The target is a DUF1659 domain-containing protein from Pediococcus: MEKNWLKTAVAVTMSGEGHEDGLKRSFANMPEVVTDDQIKGLGNVLEAVSNDKFDFATVTTTEKIVNN

The starting design is a 93-residue minibinder: DNGEKFRGRIIPPPDQSLEAFLQALIDPREPAGFSSRELLEKLVKQLRKKGIEVEVDESGRAIIFSSERAARKFLDIIAIAFGGVTVELELIN

The predicted pose of the binder on its target:
């Protein structure tokens, strides 16, 4: 059995005025491996372009498992 | 006195306009009608609130940074986070 990476997505949750419950920003075309430093950098960019604060991020990886 | 200014370009994939990319970066809701200059001015305003010395260039399609380091930190993250996006940085004299 082999695992083949298909995609990695990152969802960033931001909070701020008007978004106290959280606003989710989704990024579907991330590289296969996303480091903590890259996620921090993304949060910093999103804070720099908005009035919101970075709260947390979730990373989702989809893999295809092939029986050959 | 030579080249503290850097022009940074964000080049989305061919099936996405710069305007659509900037709108999604700044506000993922879908308002209509903003030009690239208007969207870059919104972006630059927020960057200035964070202490980054930037302005929109004469074309209305690029950002001028006063520091190569600041430009690289911003643009490299964009290129990583948004697949298919190319970033270019050019020294201005």
């Amino acid at each position: 059995m082999e695992k083949n990476w298909l995609k990695t997505a990152v969802a960033v949750t931001m909070s701020g005025e008007g978004h106290e419950d959280g606003l989710k920003r989704s990024f579907a075309n991330m590289p296969e491996v996303v480091t903590d430093d890259q996620i921090k950098g993304l949060g910093n960019v999103l804070e720099a372009v908005s009035n919101d604060k970075f709260d947390f991020a979730t990373v989702t990886t989809t893999e295809k498992i092939v029986n050959n | 006195d030579n080249g503290e200014k850097f022009r940074g370009r964000i080049i989305p994939p061919p099936d996405q306009s710069l305007e659509a990319f900037l709108q999604a970066l700044i506000d993922p809701r879908e308002p209509a009608g903003f030009s690239s200059r208007e969207l870059l001015e919104k972006l630059v305003k927020q960057l200035r609130k964070k202490g980054i010395e930037v302005e929109v260039d004469e074309s209305g399609r690029a950002i001028i940074f006063s520091s190569e380091r600041a430009a690289r930190k911003f643009l490299d993250i964009i290129a990583i986070a948004f697949g298919g996006v190319t970033v270019e940085l050019e020294l201005i004299n």

The site on the target includes a helical stretch from Asp37 to Val49, rich in small and nonpolar residues and followed by a loop carrying Ser50 and Asn51. The target also presents strand residues Leu23, Arg25 and Phe27, and loop residues His19, Met30 and Pro31.

All structures here are computer models, and every effect on binding is predicted from them, not measured. Each trial is compared with the working design, the best variant so far. Initially that is the starting design, which has no reliable placement on the target. Below, residues belong to the binder unless marked as the target's.

## Trial 1: positions 47 and 80

Leu47→Phe + Ile80→Lys decreases predicted affinity. The changes put an aromatic ring in helix 2 and a positive charge in helix 3. Neither design can be placed confidently, so contacts cannot explain the result. Both changes are dropped.

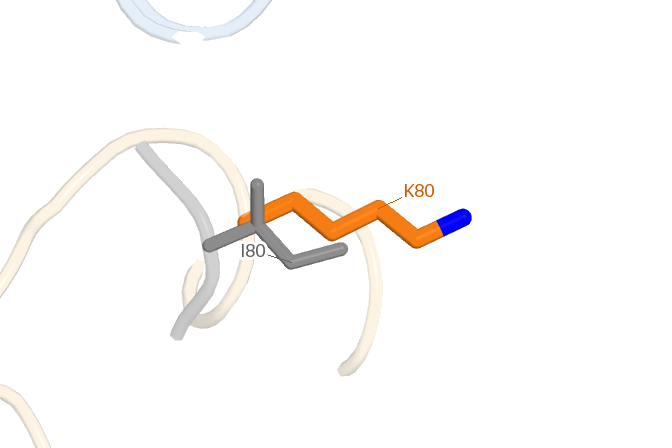
Ile80→Lys, with the old binder laid onto the new pose, the old side chain gray and the new one orange; target residues, blue in close-ups, are too distant to appear. Here and below, any dashes link polar atoms that lie close in one sampled model; the text follows the consensus of the predictions, so the two can differ.

## Trial 2: position 43

With Leu43→Ile, predicted affinity increases. The binder now has a credible pose, in which Ile43 of helix 2 rests against target Val49. Isoleucine is the same size as leucine but branches nearer the backbone, a shape that may fit this nonpolar spot better. Ile43 is carried forward.

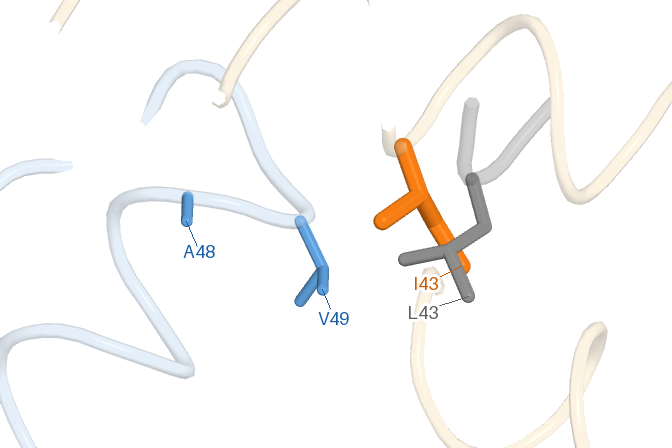
Leu43→Ile beside target Ala48 and Val49.

## Trial 3: position 83

Gly83→Pro increases predicted affinity. Glycine in this loop makes no stable contact, whereas proline meets target Pro31 and Gln38. Its ring probably adds packing surface while stiffening the loop.

The pose also shifts. Leu25 moves from target Val49 to Val45, Ile26 replaces Ala24 in making a backbone hydrogen bond to target Arg25, and Pro28 reaches target Leu23. Gln46 loses its hydrogen bond to target Asn51. Pro83 joins the working design.

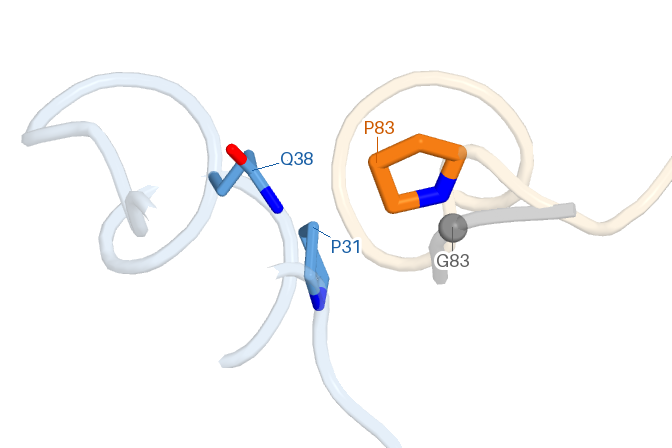
Gly83→Pro with target Pro31 and Gln38, the old binder overlaid on the new pose.

## Trial 4: position 82

Predicted affinity decreases with Phe82→Ile. The loop phenylalanine lies against target Phe27 and Leu42, while isoleucine only grazes the former. The binder shifts, losing the bond from Ile26 to target Arg25. This hydrophobic patch seems to need the ring's reach, and Phe82 stays.

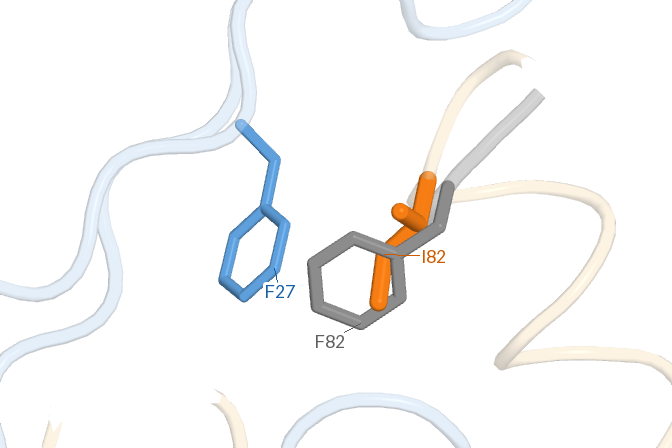
Phe82→Ile with target Phe27, the old binder overlaid on the new pose.

## Trial 5: position 83

Pro83→Tyr lowers predicted affinity. Tyrosine contacts target Asn29 instead of Pro31 and Gln38, and the contacts that Leu25, Ile26 and Pro28 gain in trial 3 disappear. Proline stays: it outperforms both a smaller and a larger residue, suggesting that its particular geometry matters.

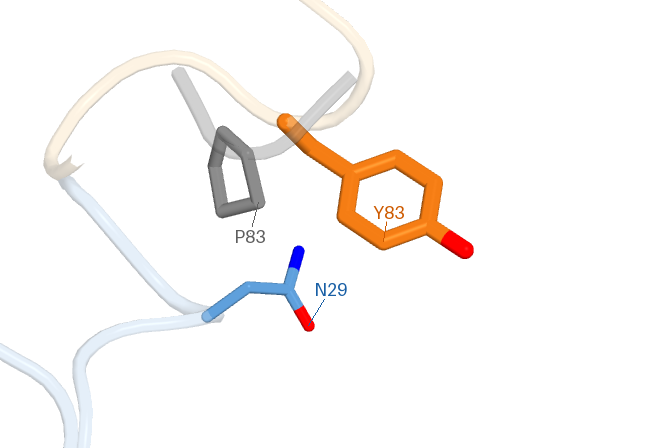
Pro83→Tyr with target Asn29, the old binder overlaid on the new pose.

## Trial 6: position 28

Pro28→Leu leaves predicted affinity about the same. The loop proline touches target Leu23 and Arg25, while leucine finds no lasting partner. A backbone hydrogen bond gained between Ala24 and target Arg25 may compensate. The working design keeps Pro28.

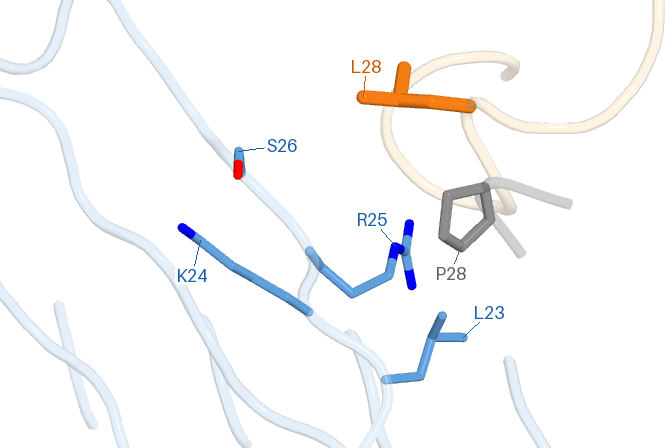
Pro28→Leu beside target Leu23, Lys24, Arg25 and Ser26.

## Trial 7: position 50

After Lys50→Asn, predicted affinity decreases. From helix 2, lysine hydrogen-bonds to the backbone of target Glu47, Ala48 and Ser50. The target helix ends here, and exposed carbonyl oxygens at such an end suit a positive side chain. Asparagine, probably too short, only brushes target Glu47 and Ala48, and the pose shifts. Lys50 is retained.

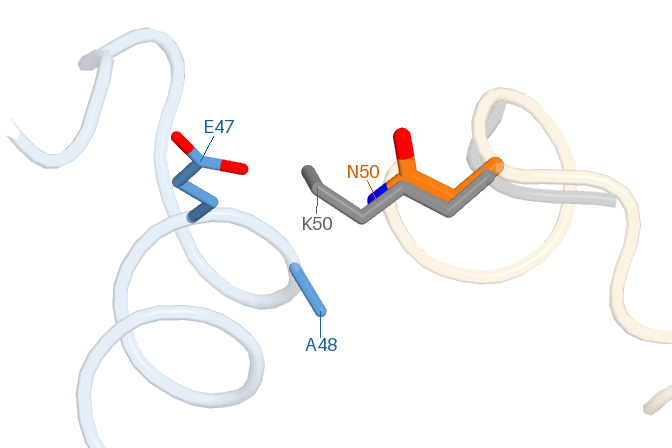
Lys50→Asn with target Glu47 and Ala48, the old binder overlaid on the new pose.

## Trial 8: positions 46 and 81

Gln46→Ala + Ala81→Pro decreases predicted affinity sharply. Beforehand, Gln46 in helix 2 lies against target Val49 and Ser50, and Ala81 in helix 3 against target Gly41 and Leu42. Afterwards, no dependable pose emerges. Proline lacks a backbone amide hydrogen and could distort helix 3, but trimming Gln46 may also contribute. Neither change is kept.

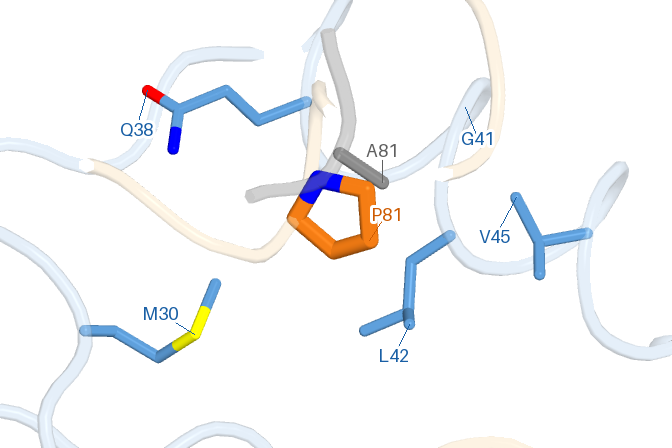
Ala81→Pro, with the variant laid onto the earlier pose, near target Met30, Gln38, Gly41, Leu42 and Val45.

## Trial 9: positions 29 and 78

With Arg29→Tyr + Ile78→Met, predicted affinity falls. In the loop, tyrosine preserves arginine's contact with target Leu23 but not its hydrogen bond to target His19. In helix 3, methionine gives up isoleucine's packing against target Val45. Leu25, Phe74 and Ile77 also lose contacts with the target helix. Either change could be responsible, and both are discarded.

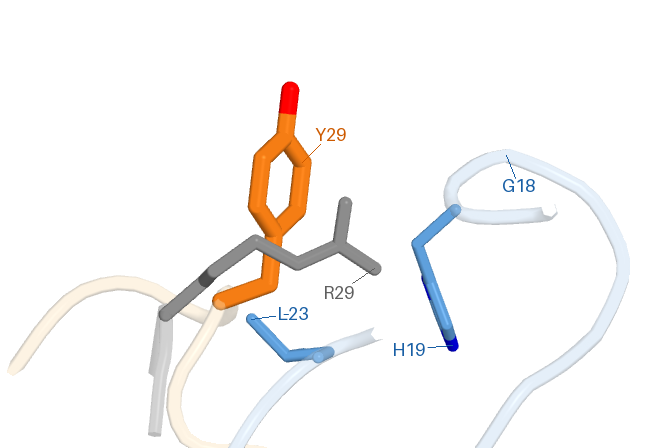
Arg29→Tyr near target Gly18, His19 and Leu23.

## Trial 10: position 80

Ile80→Arg decreases predicted affinity. Isoleucine in helix 3 sits against target Asp37, whereas arginine only skims target Asp37 and Gln38. An opposite charge nearby does not guarantee a salt bridge, and none appears here. Ile80 stays.

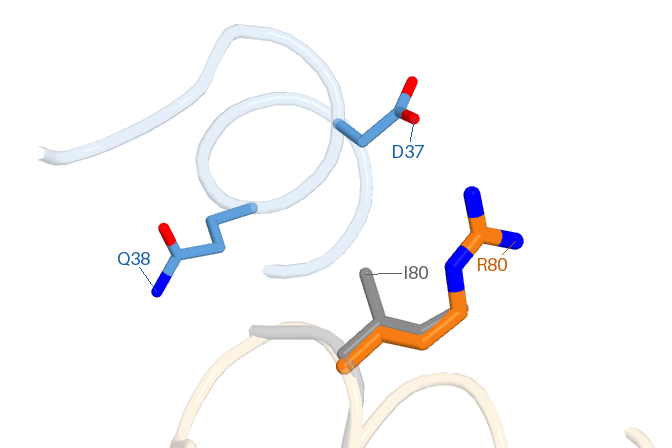
Ile80→Arg beside target Asp37 and Gln38.

## Trial 11: position 8

Predicted affinity is essentially unchanged by Gly8→Ala. Neither residue in strand 1 makes a consistent target contact, so the added methyl has little to offer the interface. Phe74 loses its contact with target Val49 at no evident cost. Gly8 remains.

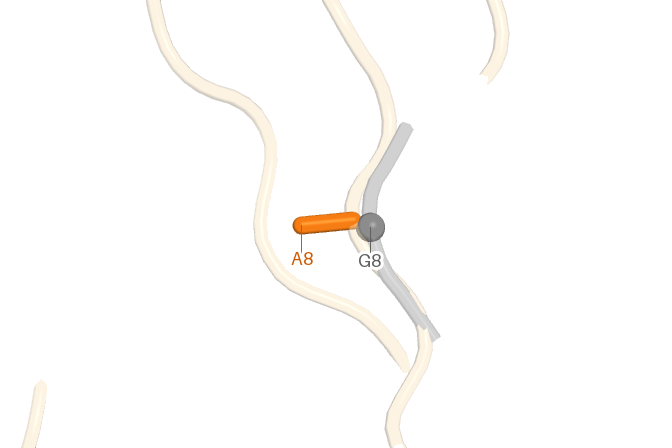
Gly8→Ala, with no target residue near enough to draw.

## Trial 12: position 80

Ile80→Glu brings a decrease in predicted affinity. Packing against target Asp37 gives way to a marginal contact with target Gln38. Like charges may repel, but arginine also fares worse here, so losing isoleucine's compact nonpolar shape is the likelier common cause. The change is dropped.

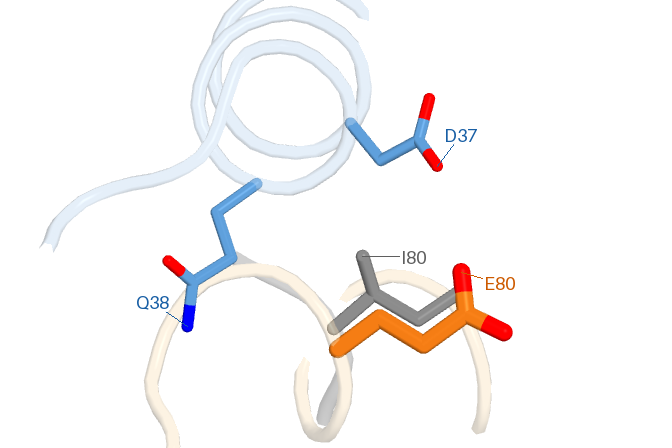
Ile80→Glu beside target Asp37 and Gln38.

## Trial 13: position 43

With Ile43→Ala, predicted affinity decreases greatly. Alanine still touches target Val49, so that contact alone does not explain the loss. Although Ile77 gains target Gly41, Ile26 loses its bond to target Arg25 and Pro28 leaves target Leu23. Isoleucine's bulk and shape may support the wider interface, and it is retained.

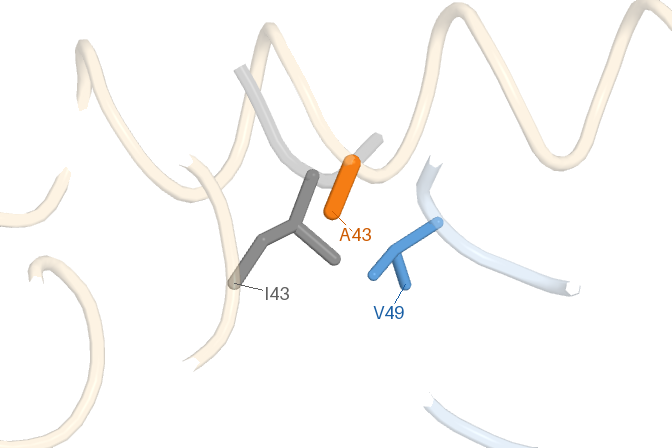
Ile43→Ala next to target Val49.

## Trial 14: positions 46 and 83

Gln46→Glu + Pro83→Gly lowers predicted affinity. Glutamate contacts target Ala48 in place of Val49 and Ser50, while glycine lets go of target Pro31 and Gln38. The pose shifts, undoing the gains of trial 3. Removing proline could account for this, leaving glutamate's own effect unknown. Neither change is adopted.

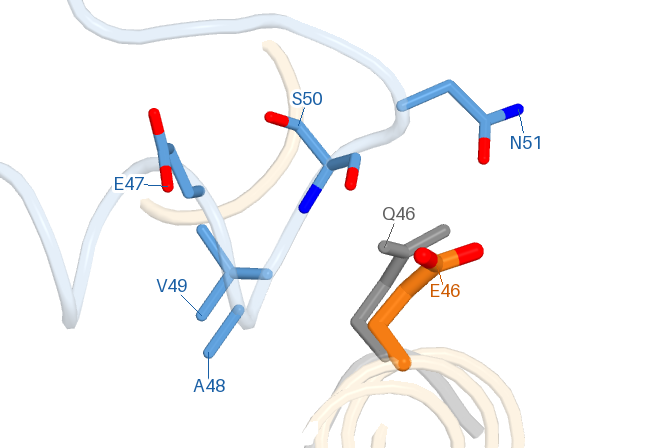
Gln46→Glu with target Glu47 through Asn51, the old binder overlaid on the new pose.

## Trial 15: position 50

Lys50→Leu produces a large decrease in predicted affinity. Leucine's side chain cannot replace lysine's hydrogen bonds to the target backbone, and the binder can no longer be placed reliably. Together with the asparagine result, this suggests that the target helix end favors a long, charged donor. Lys50 stays.

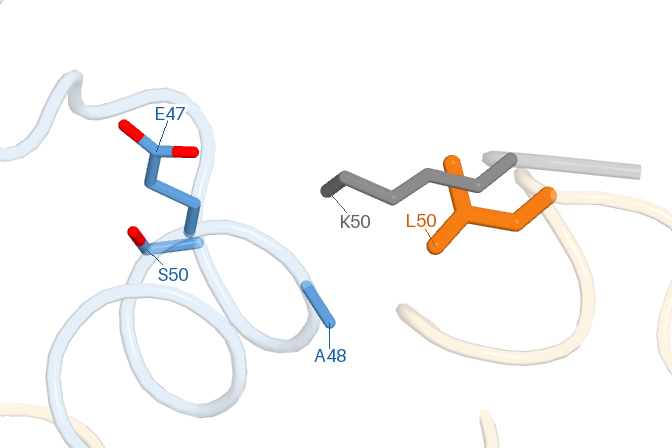
Lys50→Leu near target Glu47, Ala48 and Ser50.

## Trial 16: position 24

Predicted affinity increases with Ala24→Met. Like alanine, this helix 1 methionine contacts target Phe27, and it also makes a backbone hydrogen bond to target Arg25. The longer, flexible side chain may fit the aromatic ring better and help seat the backbone against the strand. Arg29 loses its packing against target Leu23. Met24 enters the working design.

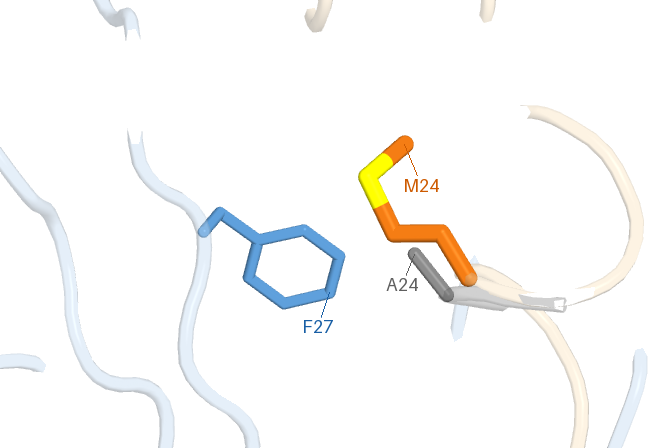
Ala24→Met next to target Phe27.

## Trial 17: position 49

Lys49→His makes little difference to predicted affinity. This helix 2 lysine scarcely reaches target Asn51, and histidine has no persistent contact, suggesting a peripheral position. Neighboring Lys50 loses its bond to target Ala48 without a clear penalty. Lys49 is kept.

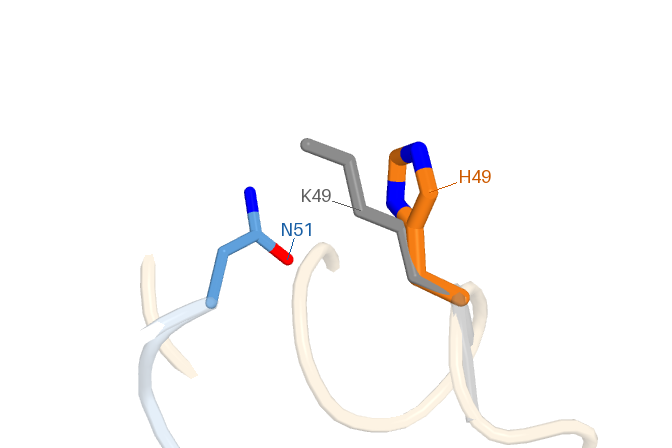
Lys49→His near target Asn51.

## Trial 18: position 80

Ile80→Lys, now made alone, decreases predicted affinity. Lysine lies against target Asp37 just as isoleucine does, so the contacts offer no explanation. The result does fit the idea that this position prefers a branched nonpolar side chain to a flexible charged one. Ile80 remains.

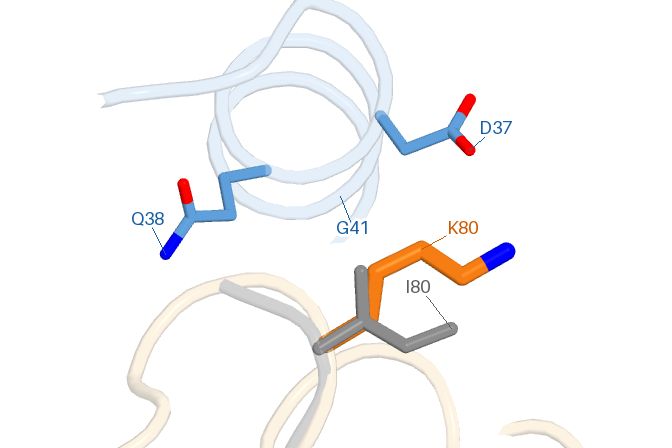
Ile80→Lys beside target Asp37, Gln38 and Gly41.

## Trial 19: positions 46 and 77

With Gln46→His + Ile77→Asp, predicted affinity increases. Histidine preserves glutamine's packing against target Val49 and Ser50. In helix 3, aspartate keeps isoleucine's contact with target Asn44 and exchanges target Val45 for Gly41. Meanwhile, Lys50 loses its bond to target Ala48, and Pro83 its contact with target Gln38. The contacts do not clearly explain the gain, and neither change can be credited alone. Both are carried forward.

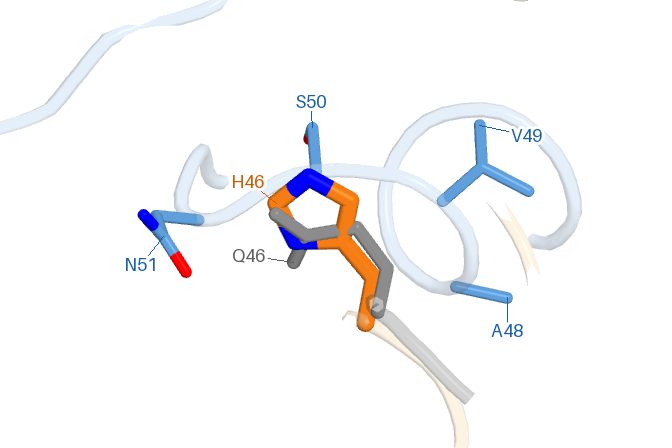
Gln46→His beside target Ala48, Val49, Ser50 and Asn51.

## What the predictions favor

The best design overall is: DNGEKFRGRIIPPPDQSLEAFLQMLIDPREPAGFSSRELLEKIVKHLRKKGIEVEVDESGRAIIFSSERAARKFLDDIAIAFPGVTVELELIN

It carries Ala24→Met + Leu43→Ile + Gln46→His + Ile77→Asp + Gly83→Pro. Its predicted affinity is far higher than that of the starting design, and its interface is modelled with confidence.

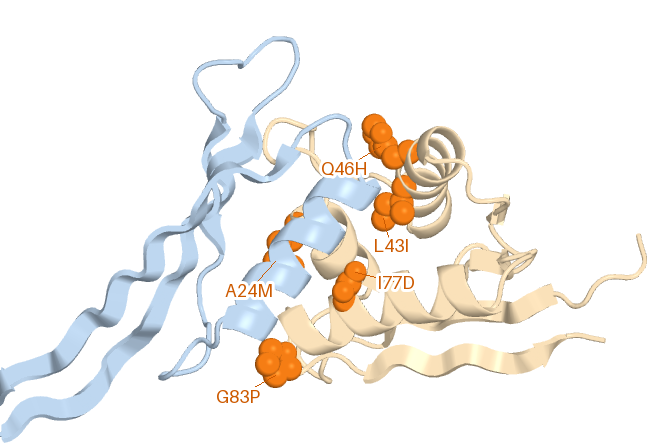
The final complex, with the target pale blue, the binder pale orange and side chains that differ from the start as orange spheres.

Along the target strand, the predictions favor backbone hydrogen bonding with nonpolar packing alongside. Met24, Leu25 and Ile26 bond through their backbones to target Arg25, while Met24 and Phe82 cover target Phe27. Position 24 benefits from methionine's longer side chain, position 82 from an aromatic ring, and position 83 from a rigid proline against target Pro31.

Along the target helix, they favor closely fitted hydrophobic residues: Ile43 against target Val49, Leu25 and Ile78 against target Val45, and small Ala81 against target Gly41 and Leu42. Isoleucine is preferred at 80 even beside an acidic target residue. At the helix end, Lys50 supplies a long, positive hydrogen-bond donor. His46 and Asp77 are favored as a pair, while the changes tried at 8, 28 and 49 matter little.

The predictions argue against charge at 80, smaller side chains at 43 or 82, shorter neutral ones at 50, and giving up proline at 83. Proline within helix 3 is also suspect, although it is tested only alongside another change.